Mutating a nanobody against creatinine amidohydrolase

The target is creatinine amidohydrolase from Bacillota: MLMADMTWNEVEKYILKVNNNLTIPVGTCEQHGYHLPLDNDIFIVEYIANILSLETNALVAPTIKYGVNLPCDVHLAGTTSVKPKTLTEIITSITNWWKQQGIKHFLLLTYHGDPYHIQAMKKISDDIKLYDVSEIKYSDILEKQSSIRHACEAETSVALYLYPGKVKMKSVREHDIQPDDFKEYLFHKESNIPQGYVGCLGYPSVATKDKGNRIINRMLDSTINACYDFLKPL

The starting binder is a nanobody (VHH): QLQLVESGGGLVQAGGSMRLSCAASRNIVTHLMGWHRQAPGKQRELVAKIAYRFIEYADSVKGRFTISRDNTKNTVYLQMNSLKVEDTAVYYCAAEDLRTRPVYWGQGTQVTVSS

Modelled complex:
């Protein structure tokens, strides 16, 4: 049930009679190489949130479409970022209003795994839970990677399966050298930016729809299992 | 625009079986797909719907009808077993994109269950 499709009195009745829990999808506006659009993390997290809402009857809030991104991407057009404190304050402000209206639990759902993005959303209050679908392991599915990177085999495969029309596979550009220390890159250590960086860290050229199907099924199963009791109806 | 074409309808005796198909003109992976029916003089009612592994049936068809999908063929199926005269209706395929929200309908296929 998307809150944005409802009138205020429909939301009021729903909170009282059906379900008083809310999922807040959190994306970002971030470059994804030459082959995925800047809203990649938005359309994936929205899909997951919508399936979770079918399973739980929990309301889905309008998506937060701006997040915390890597400062090394500042020169890649369209990419933008907010400070971690700003993201925390947006979430605090909107949830304080919804609490007064009878919302009990808030699930922050994100596909964007930047450490400072995650840190801004962790442990805000007891009634706000964060679930990061990017932390799930996929090494048994991926052939050239062990985990999600950026605009990579994993992310490209998921987009190919769910929204093939958003993927420009003919425009794929891979970096010849991958950072051995991907975690150090994620903590914004500029010395680990690959020479000739084109916005992709990983192997999008080996992405497939079948890998995407297997990844999204695991994401959905894990998300439902972890979040159902937090979101279940009245 | 997503186009939906139903097939497989017709005449069947009570206690029989029938399989309906709905061919989509585009990718349906991210859609809530459904079958609805309308009997003469009645309102259109949900029969079954599917998105990912979420499946819901109307109480009147539980245990007799099975919805399934083949995303590689952009096709949704309704297997109808143990058919009853009250199952007589025009059956419609529906698709709702879970993110963008437009709902698309097929033109329908007649199912007639004779006693």
């Amino acid at each position: 049930m998307l809150m944005a499709d409802m009138t205020w009195n429909e939301v009021e009745k729903y909170i009282l009679k059906v379900n008083n829990n809310l999922t807040i999808p959190v994306g970002t506006c971030e470059q994804h190489g030459y082959h995925l659009p800047l809203d990649n993390d938005i359309f994936i997290v929205e899909y997951i949130a919508n399936i979770l809402s079918l399973e739980t009857n929990a309301l889905v809030a309008p998506t937060i479409k701006y997040g915390v991104n890597l400062p090394c991407d500042v020169h890649l057009a369209g990419t933008t970022s907010v400070k971690p404190k700003t993201l925390t304050e947006i979430i605090t402000s909107i949830t304080n209003w919804w609490k007064q209206q009878g919302i009990k639990h808030f699930l922050l759902l994100t596909y964007h795994g930047d450490p400072y993005h995650i840190q801004a959303m962790k442990k805000i209050s007891d009634d706000i839970k964060l679930y990061d679908v990017s932390e799930i392991k996929y090494s048994d599915i991926l052939e050239k990677q062990s985990s999600i990177r950026h605009a990579c085999e994993a992310e490209t495969s998921v987009a190919l399966y769910l929204y093939p029309g958003k993927v420009k596979m003919k425009s794929v550009r891979e970096h010849d050298i991958q950072p051995d220390d991907f975690k150090e890159y994620l903590f914004h250590k500029e010395s680990n930016i690959p020479q000739g960086y084109v916005g992709c860290l990983g192997y999008p050229s080996v992405a497939t729809k079948d890998k995407g199907n297997r990844i999204i099924n695991r994401m959905l199963d894990s998300t439902i299992n972890a979040c159902y009791d937090f979101l279940k109806p009245l | 625009q997503l186009q939906l074409v139903e097939s497989g309808g017709g005449l069947v005796q009570a206690g029989g079986s029938m399989r309906l198909s709905c061919a989509a003109s585009r990718n349906i992976v991210t859609h809530l797909m459904g079958w609805h029916r309308q009997a003469p003089g009645k309102q259109r009612e949900l029969v079954a719907k599917i998105a990912y592994r979420f499946i819901e049936y109307a109480d009147s068809v539980k245990g007799r009808f099975t919805i399934s999908r083949d995303n590689t063929k952009n096709t949704v199926y309704l297997q109808m077993n143990s058919l009853k005269v009250e199952d007589t209706a025009v059956y419609y395929c529906a698709a709702e994109d879970l993110r963008t929200r437009p709902v698309y309908w097929g033109q329908g296929t007649q199912v007639t269950v004779s006693s």

The site is mostly helical. Target residues Phe43, Tyr47, Ile51, Leu54, Tyr161, Leu162 and Leu220 offer hydrophobic surface, while Asp5, Glu46, Glu55 and Asp221 add negative charge. Numbering is sequential along each chain and follows no antibody scheme. All structures and binding changes here are computed, and none is measured in the lab. Each mutant is made from and compared with the parent, the best design so far.

We begin with Val29Gln, in CDR1, which is predicted to leave binding about the same. Valine rests against target Tyr161 and Leu162, whereas the longer, polar glutamine keeps only Tyr161. Elsewhere, binder Leu98 gains a contact with target Tyr47, which may offset the loss. The parent keeps its valine.

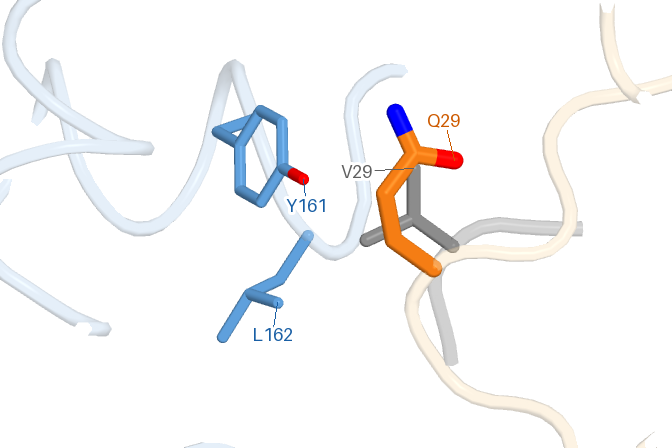
Val29Gln beside target Tyr161 and Leu162, with the old side chain gray, the new one orange and target residues blue. The close-ups each come from a single predicted structure, whose polar contacts are dashed; the text follows the consensus of the predictions, so the two can differ.

For Ala51Leu/Phe54Leu, in CDR2, predicted affinity is severely compromised. In the parent, Ala51 only grazes target Ile51 and Leu54, while Phe54 lies against target Leu54 and Glu55. The mutant cannot be placed reliably, so its contacts are unknown. Leucine may crowd the space that alanine occupies, or the aromatic ring may be missed. Neither mutation is kept.

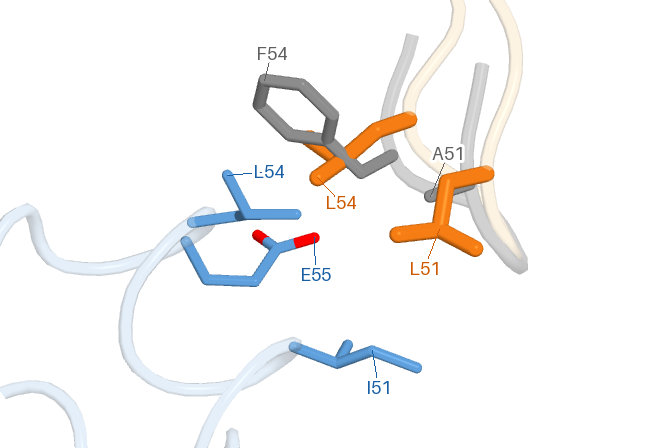
Ala51Leu/Phe54Leu with target Ile51, Leu54 and Glu55.

The modelled outcome of Glu96Arg, in CDR3, is better engagement of the target. Neither side chain makes a steady contact here. Binder Leu98 picks up target Tyr47 and binder Arg99 picks up target Tyr163, while binder Arg101 loses target Leu2. These shifts do not clearly explain the gain, although replacing a negative charge with a positive one plausibly suits an acidic site. This mutant becomes the parent.

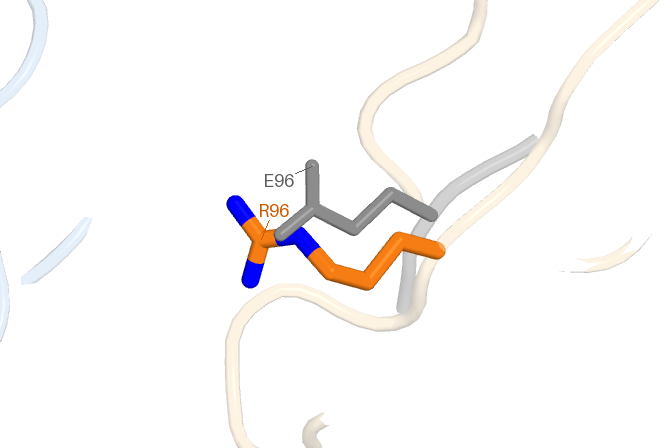
Glu96Arg, with no target residue near enough to be drawn.

Next is Val29Tyr, and the prediction is reduced binding. Tyrosine retains the contacts with target Tyr161 and Leu162 and also reaches Lys209, but binder Asn27 comes away from target Pro164. The bulky ring may displace the loop, a reminder that an added contact need not help. Val29 stays.

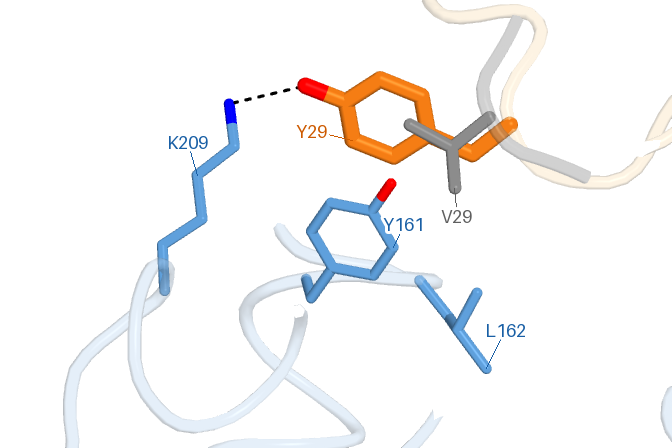
Val29Tyr with target Tyr161, Leu162 and Lys209.

With Leu32Gln/Arg53Ile/Asp97Phe, one mutation in each CDR, expected affinity falls sharply. In the parent, Leu32 has no steady contact, Asp97 just brushes target Tyr163, and Arg53 forms a salt bridge with target Asp221. Isoleucine cannot make that bridge, so it is a natural suspect. However, the mutant has no dependable bound structure, and any of the mutations could contribute. All are discarded.

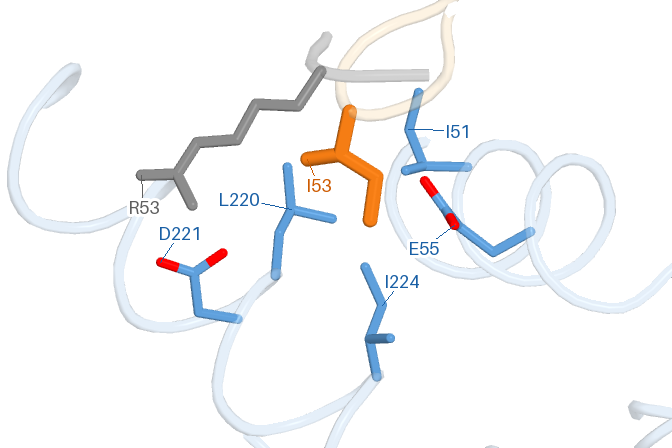
Arg53Ile, laid onto the parent's pose, with target Ile51, Glu55, Leu220, Asp221 and Ile224.

The computed effect of His31Tyr/Arg99Val on target engagement is an improvement. In CDR3, Arg99 touches target Phe43, Glu46 and Tyr163 and forms a salt bridge with Glu46, but it also sits near the positive target Lys166. Valine gives up the bridge, avoids the like charge, and nestles against target Phe43, Glu46 and Tyr47. Binder Thr30 trades target Tyr163 for Phe43, binder Arg101 regains target Leu2, and binder Asn27 loses target Pro164.

A compact hydrophobic side chain may suit this aromatic patch better than a long charged one. Position 31 in CDR1 makes no steady contact before or after, but an indirect contribution cannot be excluded. Both mutations are carried forward.

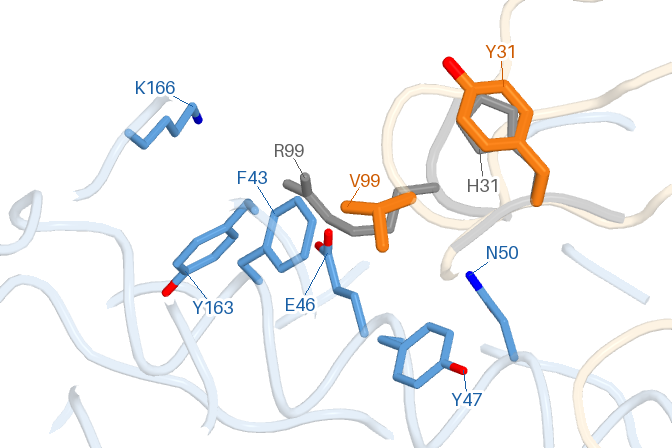
His31Tyr/Arg99Val with target Phe43, Glu46, Tyr47, Asn50, Tyr163 and Lys166.

For Leu32Ile/Tyr52Arg/Phe54Leu, the predicted call is weaker binding. Tyr52 in CDR2 lies against target Ile51, Asn217, Leu220 and Asp221, with hydrogen bonds to Asp221 and the Asn217 backbone. Arginine preserves much of this, touching Ile51 and Leu220, hydrogen bonding to Asn217 and forming a salt bridge with Asp221. The new leucine at binder position 54 loses target Glu55, and binder position 32 loses its faint contact with target Leu54. Binder Asn27 gains contacts with target Tyr161 and Pro164. The rigid rings may simply fit better than their replacements, and the parent is retained.

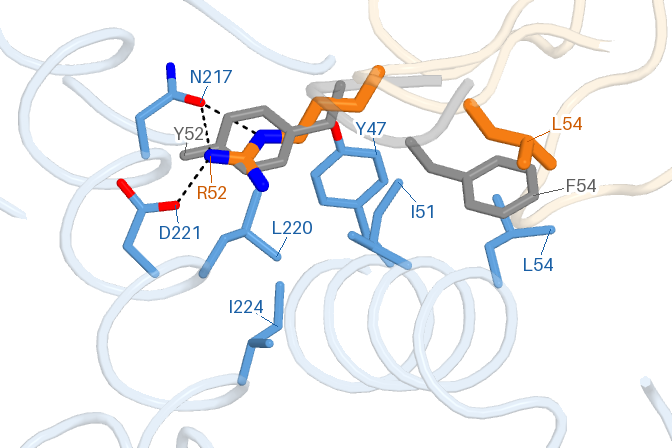
Tyr52Arg and Phe54Leu with target Ile51, Leu54, Asn217, Leu220 and Asp221.

Predicted affinity for Thr30Arg/Tyr52Met/Phe54Met is greatly reduced. In CDR1, Arg30 keeps target Tyr47 and Leu162 and adds a hydrogen bond to the Leu162 backbone, but loses Phe43. Binder Met52 still touches target Ile51 and Leu220 but lacks tyrosine's hydrogen bonds. Binder Met54 keeps target Leu54 and exchanges packing against Glu55 for a backbone hydrogen bond, while binder Arg53 reaches target Ile224. These flexible side chains apparently recover less than they give up, and none is kept.

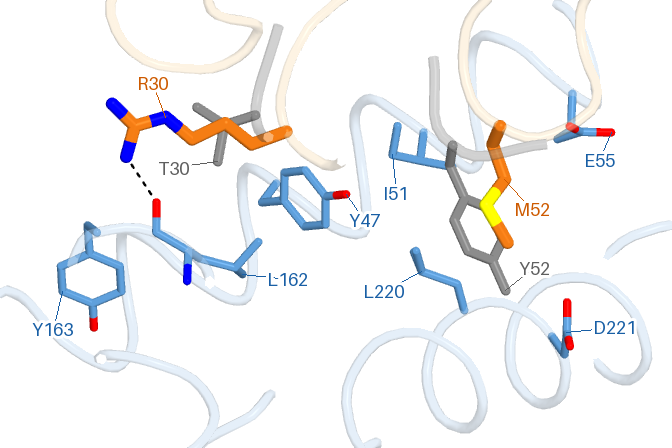
Thr30Arg and Tyr52Met with target Tyr47, Ile51, Leu162, Leu220 and Asp221.

The predicted outcome of Thr30Val/Arg53Lys/Pro102Glu is stronger engagement. Valine resembles threonine with a methyl in place of the hydroxyl, and it meets the same target residues, Phe43, Tyr47 and Leu162, whose nonpolar surfaces probably favor the exchange. Binder Lys53 preserves the salt bridge with target Asp221, and position 102 in CDR3 has no steady contact either way. Binder Asn27 gains a hydrogen bond to the backbone of target Tyr161. The credit cannot be divided among the mutations, and all three enter the parent.

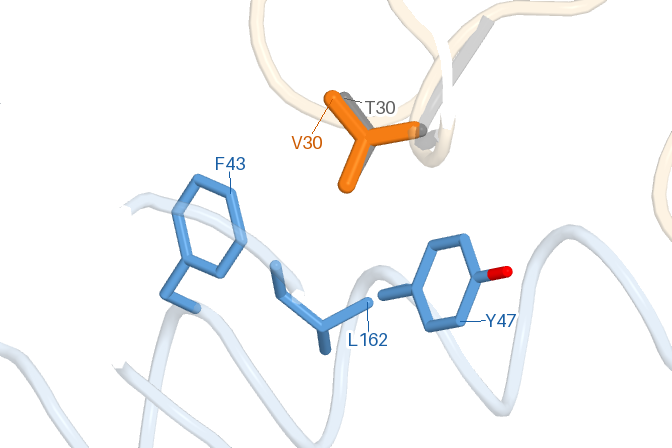
Thr30Val with target Phe43, Tyr47 and Leu162.

Tyr52Met on its own is predicted to reduce binding. Methionine touches target Tyr47 and Leu220, giving up Ile51 and the packing and hydrogen bonds at Asn217 and Asp221. CDR1 contacts shift too: binder Val29 gains target Tyr47 and Leu162, and binder Val30 trades target Phe43 for Tyr163. This single mutation isolates position 52 and suggests that hydrophobicity alone cannot replace a ring that also hydrogen bonds. Tyrosine stays.

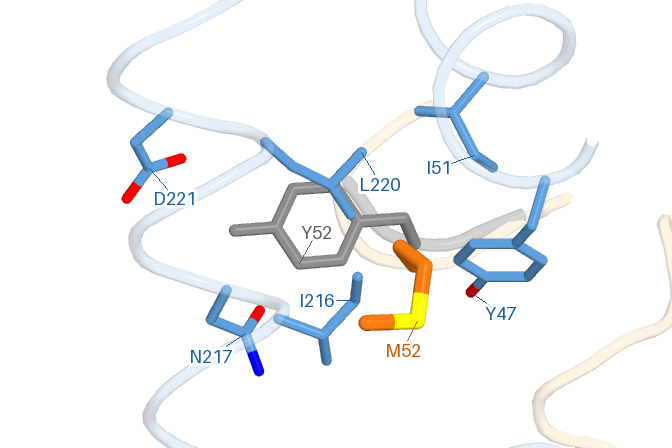
Tyr52Met with target Tyr47, Ile51, Ile216, Asn217, Leu220 and Asp221.

For Val30Ser/Leu32Val/Leu98Glu, modelled affinity is badly compromised. Leu98 in CDR3 sits against target Tyr47, Asn50 and Ile51, with its backbone hydrogen bonded to Asn50. Glutamate retains only the packing against Asn50. Binder Ser30 hydrogen bonds to the backbone of target Leu162 and touches Tyr47 and Tyr163, but both it and binder Val99 lose target Phe43. The shorter binder Val32 scarcely reaches target Leu54, against which the parent's Leu32 now rests. Putting polar groups on hydrophobic surface is a likely cost, and the mutant is dropped.

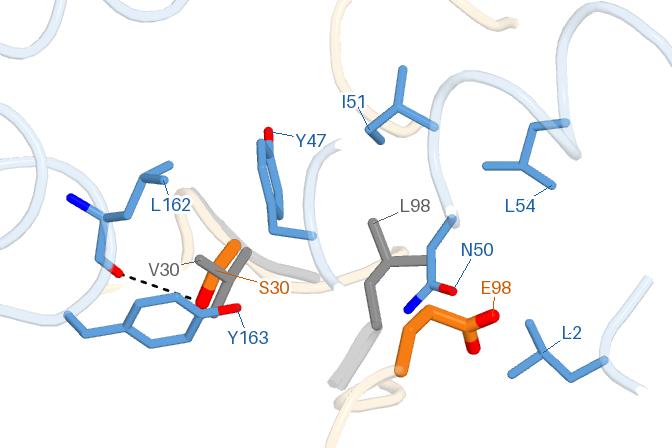
Val30Ser and Leu98Glu with target Tyr47, Asn50, Ile51, Leu162 and Tyr163.

The expected result of Asn27Asp/Leu32Val/Tyr52Asp is a large loss of engagement. In CDR1, Asp27 replaces the hydrogen bond to target Tyr161 with a salt bridge to target Lys209, and binder Val32 again only skims target Leu54. Binder Asp52 keeps just target Leu220 from tyrosine's contacts. It also brings negative charge toward target Asp221, which may compound the loss of the ring. The parent stands.

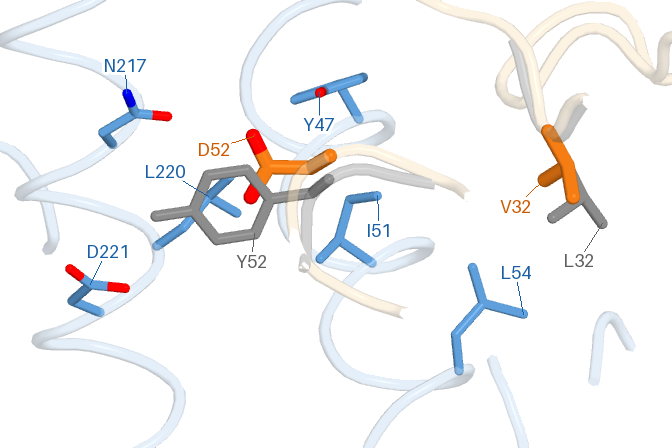
Tyr52Asp and Leu32Val with target Ile51, Leu54, Asn217, Leu220 and Asp221.

With Asn27Met/Leu98His, the prediction is much weaker binding. Binder Met27 touches target Tyr161 but loses the hydrogen bond to its backbone. Binder His98 keeps the contacts with target Asn50 and Ile51, yet neither it nor binder Val99 now packs against target Tyr47. Histidine and glutamate at position 98 both lose that ring, which suggests that leucine fits it better, although neither is tested alone. Both mutations are set aside.

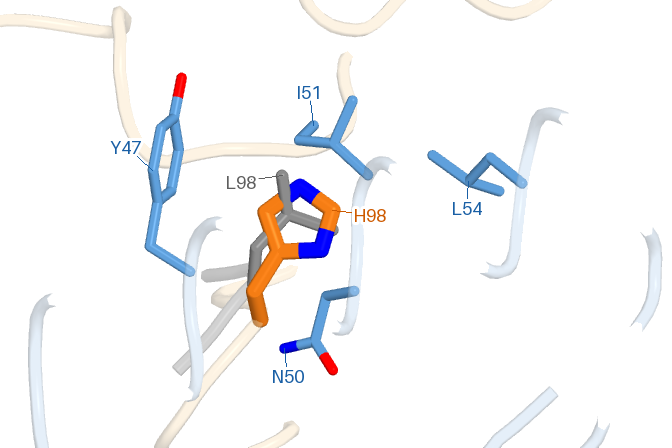
Leu98His with target Tyr47, Asn50, Ile51 and Leu54.

Computed affinity for Val30Ile is essentially unaltered. Isoleucine meets target Phe43, Tyr47 and Leu162 just as valine does. The patch seems to tolerate the extra carbon without rewarding it, so valine remains.

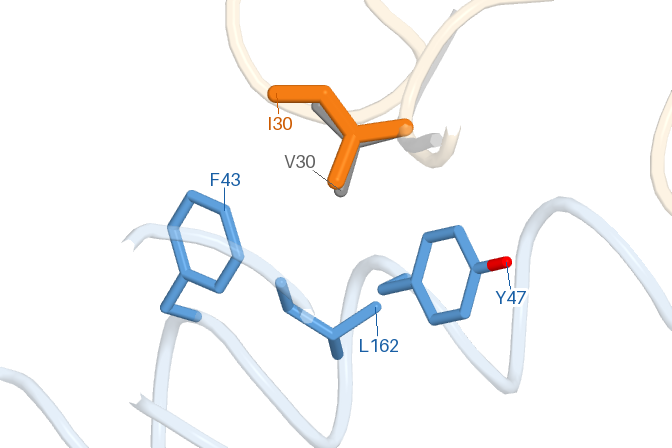
Val30Ile with target Phe43, Tyr47 and Leu162.

The best design overall carries Thr30Val/His31Tyr/Arg53Lys/Glu96Arg/Arg99Val/Pro102Glu and is predicted to bind far better than the starting nanobody. Its interface is modelled with confidence, and here binder Arg96 forms a salt bridge with target Asp5, a contact not evident when that mutation first appears.

The final sequence is: QLQLVESGGGLVQAGGSMRLSCAASRNIVVYLMGWHRQAPGKQRELVAKIAYKFIEYADSVKGRFTISRDNTKNTVYLQMNSLKVEDTAVYYCAARDLVTREVYWGQGTQVTVSS

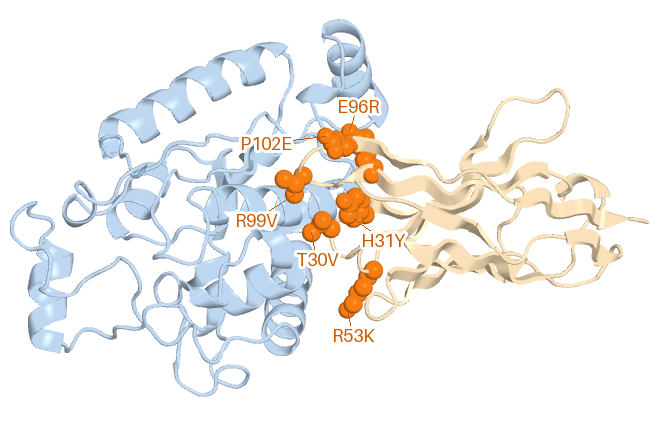
The final complex, with the target pale blue, the binder pale orange and the side chains that differ from the start as orange spheres.

Against this target, the predictions favor aliphatic side chains over the patch around target Phe43 and Tyr47: valine or isoleucine at binder position 30, leucine at 98 and valine at 99. They favor tyrosine at binder position 52, where it can pack against target Ile51 and Leu220 while hydrogen bonding to Asn217 and Asp221. Binder Leu32 and Phe54 cover target Leu54, and binder Asn27 holds the backbone of target Tyr161. Positive charge appears useful where it meets an acid, as binder Lys53 does at target Asp221 and binder Arg96 and Arg101 do at target Asp5, but less so near target Lys166.

The clearest predicted warnings, coming from single mutations, are against methionine at binder position 52 and tyrosine at 29. The combined mutants argue more tentatively against charged residues at binder position 52, polar or charged ones at 30 and 98, enlarging Ala51, shortening Leu32, and removing the ring at 54 or the charge at 53. A new salt bridge or hydrogen bond is not expected to make up for losing well-fitted hydrophobic packing.